Scientist: What is the target, and where does the binder sit?

Colleague: It is a bacterial cytochrome P460 domain-containing protein, possibly just one domain of it. The site consists mostly of loops and strands, and a 63-residue minibinder lays two helices against it. All structures and binding outcomes here come from calculation, not from measurement.

Scientist: The target sequence is: MRRTLVLVALALVAQVARAQSEVPPRRKGPLLAWLKAGTYRASYAAEPAVHVSSSGAHGMNVRTFYDPILADDLRAGRTVFHKGAAMVKELYFGGTQQVIGYSVMTKVRRRSGAAGRGWLFYETLDGTNRGVSFGRGLPVCTGCHRSGVDYLRSGFRP

The starting binder, our initial reference, is: MSDKEEFLDYLDARIQKLFKSVFKTFKKILEKHGVSEEDIEDFKEAMMEIQMMILDIFEALME

Predicted starting complex, target first:
Amino acid sequence: MRRTLVLVALALVAQVARAQSEVPPRRKGPLLAWLKAGTYRASYAAEPAVHVSSSGAHGMNVRTFYDPILADDLRAGRTVFHKGAAMVKELYFGGTQQVIGYSVMTKVRRRSGAAGRGWLFYETLDGTNRGVSFGRGLPVCTGCHRSGVDYLRSGFRP
Amino acid sequence: MSDKEEFLDYLDARIQKLFKSVFKTFKKILEKHGVSEEDIEDFKEAMMEIQMMILDIFEALME
Repeated sequence: MRRTLVLVALALVAQVARAQSEVPPRRKGPLLAWLKAGTYRASYAAEPAVHVSSSGAHGMNVRTFYDPILADDLRAGRTVFHKGAAMVKELYFGGTQQVIGYSVMTKVRRRSGAAGRGWLFYETLDGTNRGVSFGRGLPVCTGCHRSGVDYLRSGFRP
Repeated sequence: MSDKEEFLDYLDARIQKLFKSVFKTFKKILEKHGVSEEDIEDFKEAMMEIQMMILDIFEALME
């Protein structure tokens, strides 16, 4: 009796903790710490390998990770992603497996809106929070991303 | 496209413009009083969280 209740309680706590670890924090400090901890790698659908970026905006080499919501939306062929969809793009130092920076997109509204304000963007090119891009519908991000499917520029089929 | 989604996008644009204006004013005051750039950025982030909370409320109310 008590063992069953304790196991259920532990399972519920673990499920809540796992759900929180899958969601990118919405503040720069916690977000960078969460990225460096790399916990998203356990649950996000990853591109198979580091590859050359298709644009110059993210440096030379990248690898993108798609949260469960976004991965499911991509598998279903959706053209409007669910609120809470997120991706993490790792930016690599030339030709190495060393992560030097991150780009993150999180859908914070049900619709992206005309200016992409439904997306929270974050980018650090040097792994610090000094001089980062951070905000909703940032023109420096949306200038390229508005040509994607619901602001997502991806060829990956997870 | 629903009228609700158009209103939410309009509201988002208006809220962002309002908070940008409030931040611009308060940044000048905070700088005049010697508040660090780091603390001013924290204030800006807190304002953005409030924007998202307001929009979450309106999305829920308009479902």

What does the binder swap L8I do?

Colleague: It is predicted to be beneficial, and this mutant becomes the reference. Either side chain in helix 1 only grazes target R109, so the benefit may be indirect. Binder D9 now rests against target R109 but loses a backbone hydrogen bond to R117. Binder D42 gains a salt bridge to target R27, and binder M48 reaches target R136.

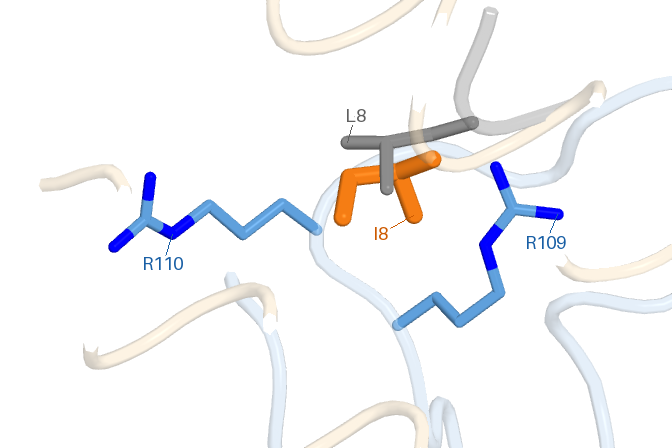
L8I beside target R109 and R110, with the old side chain gray, the new one orange and target residues blue. Here and below, any dashes link polar atoms that lie close in one sampled model; the discussion ignores those that don't recur across predictions.

Scientist: What about D42E, in helix 2?

Colleague: The predicted effect is neutral, so D42 stays. Both acids form a salt bridge and a backbone hydrogen bond with target R27.

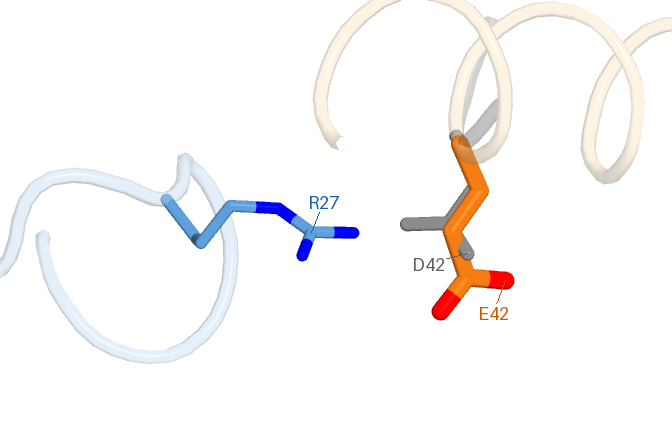
D42E beside target R27.

Scientist: And I8R with A46H?

Colleague: The calculation strongly disfavors that mutant, and it is dropped. Binder H46 leans on target R27, but binder R8 finds no steady partner, and its neighbor D9 loses its salt bridge and packing with target R109. Repulsion between the arginines is plausible, though neither swap is tested alone.

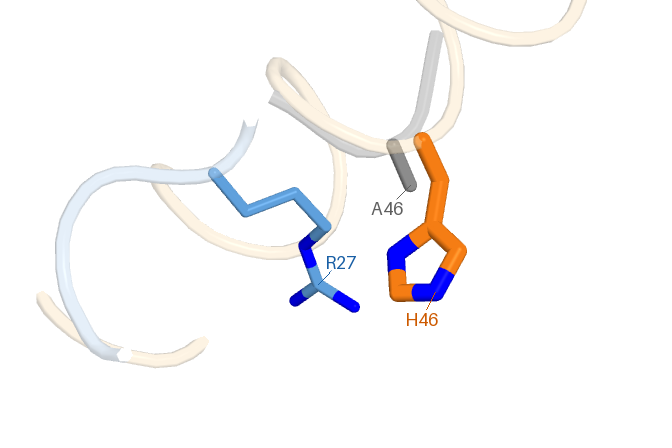
A46H beside target R27.

Scientist: How do D9E and M48R fare together?

Colleague: Their predicted effect is negative, so the reference stands. Binder E9 keeps the bridge to target R117 but lets go of R109, G113 and A114, and binder D12 also loses target R109. Binder R48 hydrogen-bonds to the target's R26 backbone and loses G135, while bringing a charge against hydrophobic L120 and F134. Either swap could be responsible.

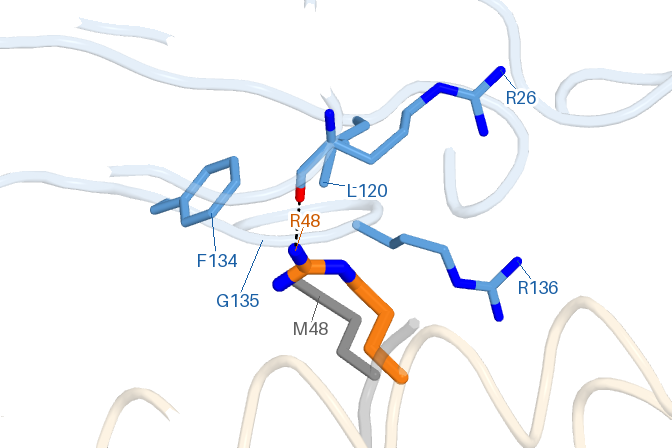
M48R among target R26, L120, F134, G135 and R136.

Scientist: What happens with E5D, E41R and E59K?

Colleague: They are predicted to be strongly deleterious and are discarded. The mutant cannot be placed on the target with confidence. In the reference, binder E41 and E59 pair with target K28 and K83 respectively, so reversing their charges probably turns attraction into repulsion.

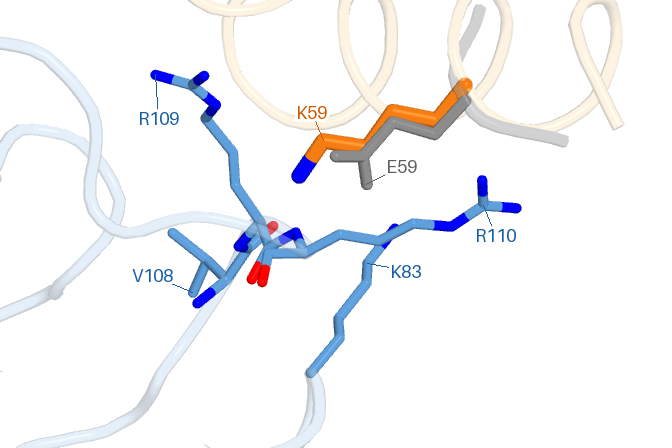
E59K laid onto the earlier design's pose, near target K83, V108, R109 and R110.

Scientist: And D12N, E45F and Q51I?

Colleague: The predicted effect is strongly negative, so none is kept. The binder adopts a different pose. Its position 12 gives up salt bridges to target R109, R117 and R136, touching A115, R117 and G137 instead. Binder F45 cannot form salt bridges with target R27 and K28, and binder I51 lacks glutamine's hydrogen bond to target R136. Losing these polar anchors together may explain the move.

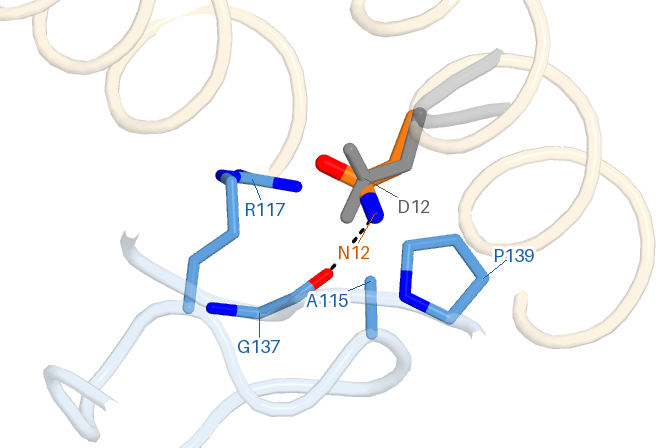
D12N with the old binder laid onto the new pose, near target A115, R117, G137 and P139.

Scientist: What about K20N with E45D?

Colleague: The calculation favors this pair, and both enter the reference. Binder position 20 has no steady target contact before or after. The shorter acid at 45 keeps the salt bridge to target K28 and the packing against F134, but loses R27. These contacts don't explain the gain.

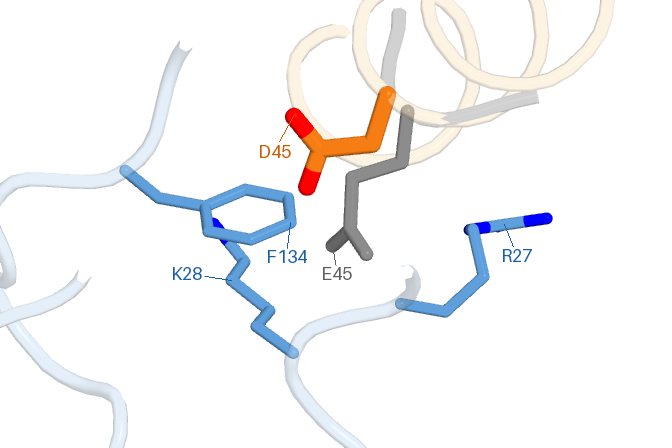
E45D beside target R27, K28 and F134.

Scientist: How does E49Y do?

Colleague: It is predicted to be neutral, and E49 remains. Tyrosine gives up the salt bridge to target R27 but lies against both R26 and R27, perhaps an even trade.

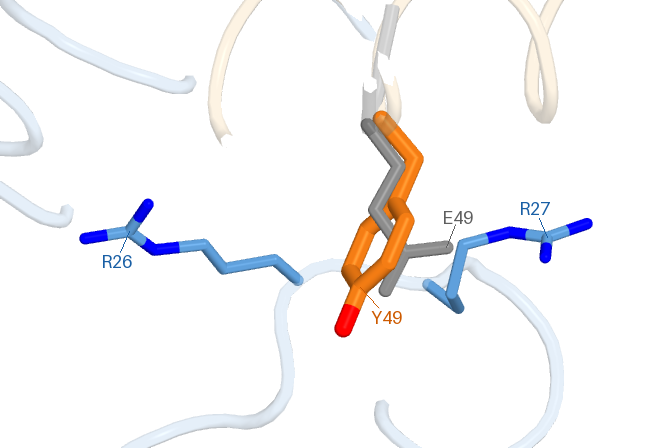
E49Y beside target R26 and R27.

Scientist: And L55M, further along helix 2?

Colleague: The calculation has no real preference, so leucine stays. Methionine loses the contact with target R109, and binder E59 loses a backbone hydrogen bond to target R110, apparently at little cost.

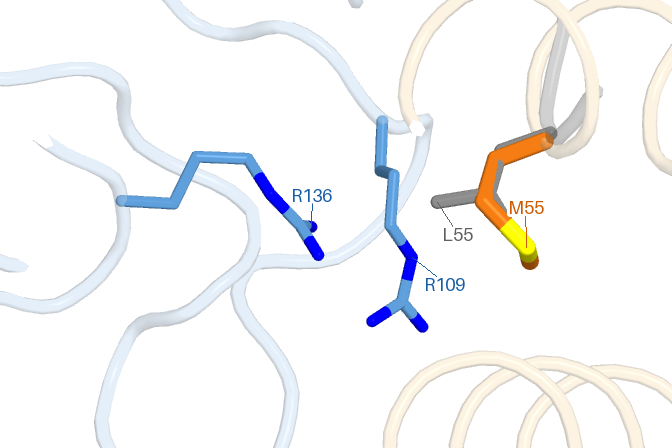
L55M near target R109 and R136.

Scientist: What do E49Q and Q51Y do together?

Colleague: They are strongly disfavored by the calculation and left behind. Binder Q49 still touches target R27, without a salt bridge. Binder Y51 keeps the hydrogen bond to target R136 and presses against it, while binder M48 loses target G135 and R136, and binder L55 loses target R109. Since E49Y removes the same charge harmlessly, I suspect the bulky ring at 51 disturbs nearby packing.

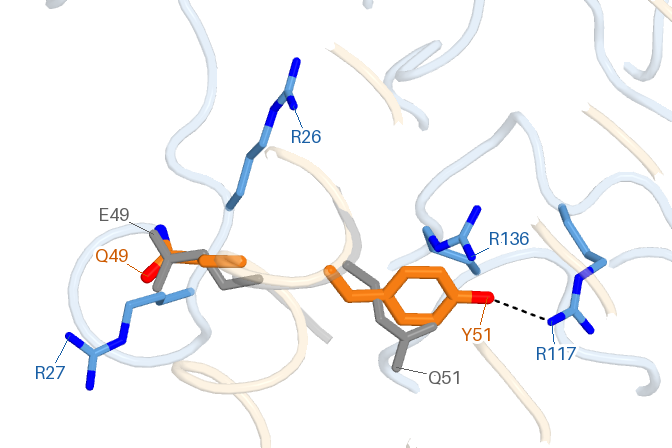
E49Q and Q51Y with target R26, R27, R117 and R136.

Scientist: What about D12E with E59D?

Colleague: The predicted effect is large and negative, and the reference is unchanged. Both swaps preserve charge but alter reach. Binder E12 loses the bridge to target R117. Binder D59 bridges target K83 and R109 but loses the hydrogen bonds with R110. Binder D9 also loses its bridge to target R109 and its contacts with G113 and A114.

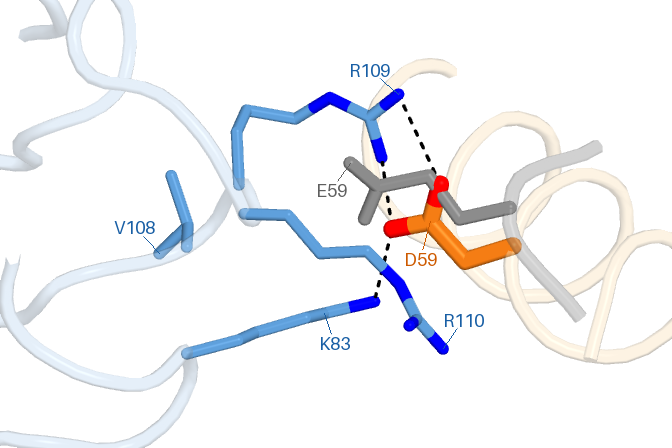
E59D among target K83, V108, R109 and R110.

Scientist: And E5D, Q16E and E63W?

Colleague: That mutant is predicted to be beneficial and becomes the reference. Binder D5 still touches target R111, but its salt bridge moves to R110. Where binder Q16 only brushes target R117, the glutamate lies against it and pairs with its charge. Binder W63, at the chain's end, keeps the packing with target R110 without the salt bridge, and binder D9 loses target G113 and A114. The added charge pair may help, but no swap can be credited alone.

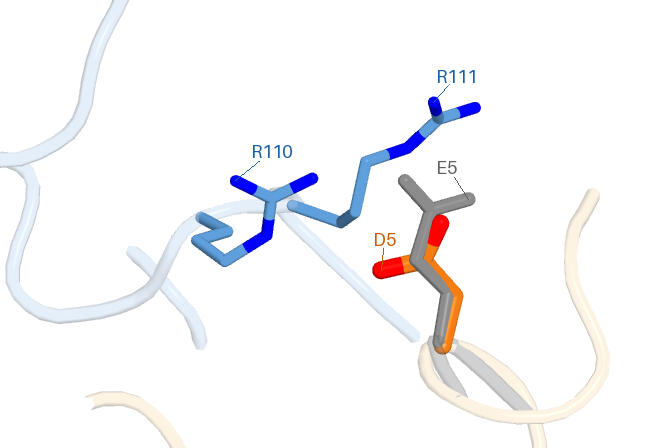
E5D beside target R110 and R111.

Scientist: What does E49Y do in this reference?

Colleague: Again the predicted effect is neutral, and it isn't adopted. As before, the ring covers target R26 and R27 at the price of a salt bridge.

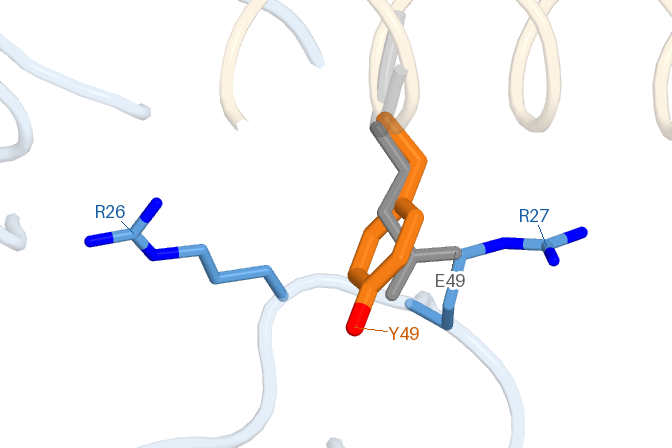
E49Y with target R26 and R27.

Scientist: How about I8M with Q51E?

Colleague: The pair is predicted to be neutral, so neither carries forward. Binder E51 replaces a hydrogen bond with salt bridges to target R117 and R136. However, binder M8 only skims target R109, which isoleucine now sits against, and binder D5 loses its bridge to target R110. Gains and losses may cancel.

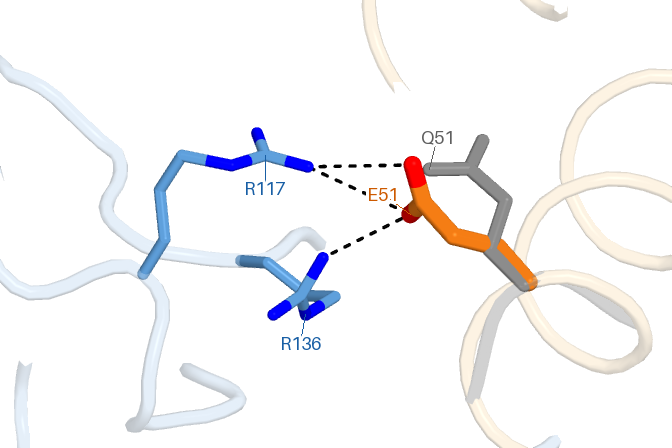
Q51E beside target R117 and R136.

Scientist: And D42E in this background?

Colleague: It is neither favored nor disfavored by the calculation, and D42 stays. Glutamate loses the backbone hydrogen bond to target R27 but preserves the salt bridge.

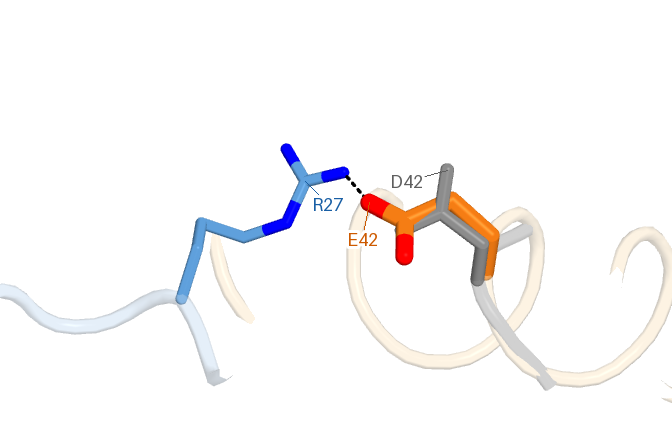
D42E with target R27.

Scientist: What does D12E do alone?

Colleague: It is predicted to be strongly deleterious and is rejected. Aspartate bridges target R109, R117 and R136, whereas glutamate misses R117. Binder E16 also stops packing against target R117, and binder D5 switches its bridge from target R110 to R111. This arginine cluster seems to need the shorter acid, which could also account for the result with D12E and E59D.

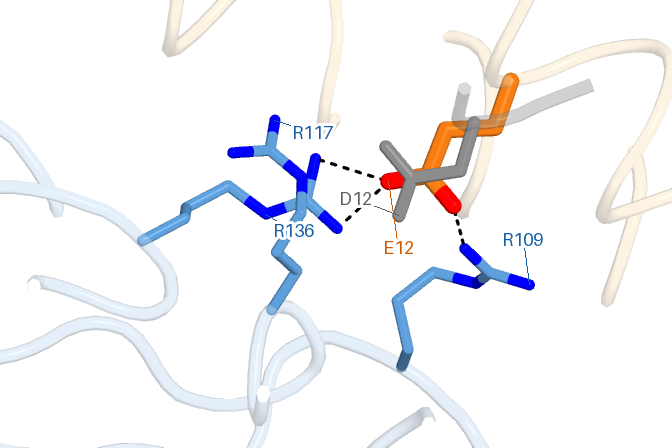
D12E among target R109, R117 and R136.

Scientist: And D12E with Q51M and D56Y?

Colleague: The calculation strongly disfavors them, and the reference holds. No reliable pose emerges. Besides the costly D12E, the swaps remove the side chains that hydrogen-bond to target R136 and bridge target R26 and K83, which may add to the damage.

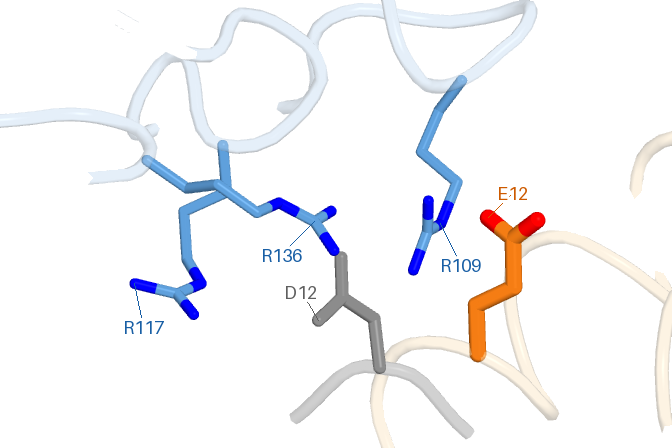
D12E with target R109, R117 and R136.

Scientist: Which design comes out best overall?

Colleague: The one carrying E5D, L8I, Q16E, K20N, E45D and E63W. The calculation strongly favors it over the start, and its interface is predicted with confidence.

Its sequence is: MSDKDEFIDYLDARIEKLFNSVFKTFKKILEKHGVSEEDIEDFKDAMMEIQMMILDIFEALMW

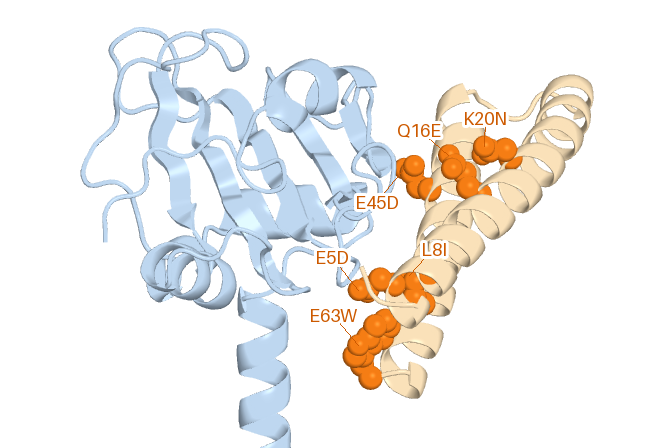
The final complex, with the target pale blue, the binder pale orange and side chains that differ from the start as orange spheres.

Scientist: So what does this target want from a binder?

Colleague: The predictions favor well-placed acids around a small hydrophobic patch. On binder helix 1, the clearest preference is aspartate at 12, facing target R109, R117 and R136, flanked by the binder's acids at 5, 9 and 16 and isoleucine at 8. On helix 2, acids at 42, 45, 56 and 59 meet target R26, R27, K28 and K83. Binder M48 and M52 supply nonpolar packing around target V108, L120 and F134, and binder Q51 offers target R136 a polar partner.

There is modelled latitude in the binder for either acid at 42, tyrosine at 49 and methionine at 55. The predictions argue against lengthening D12 and, on evidence from combined swaps only, against positive charges at 8, 41, 48 or 59 and bulky or nonpolar side chains at 51.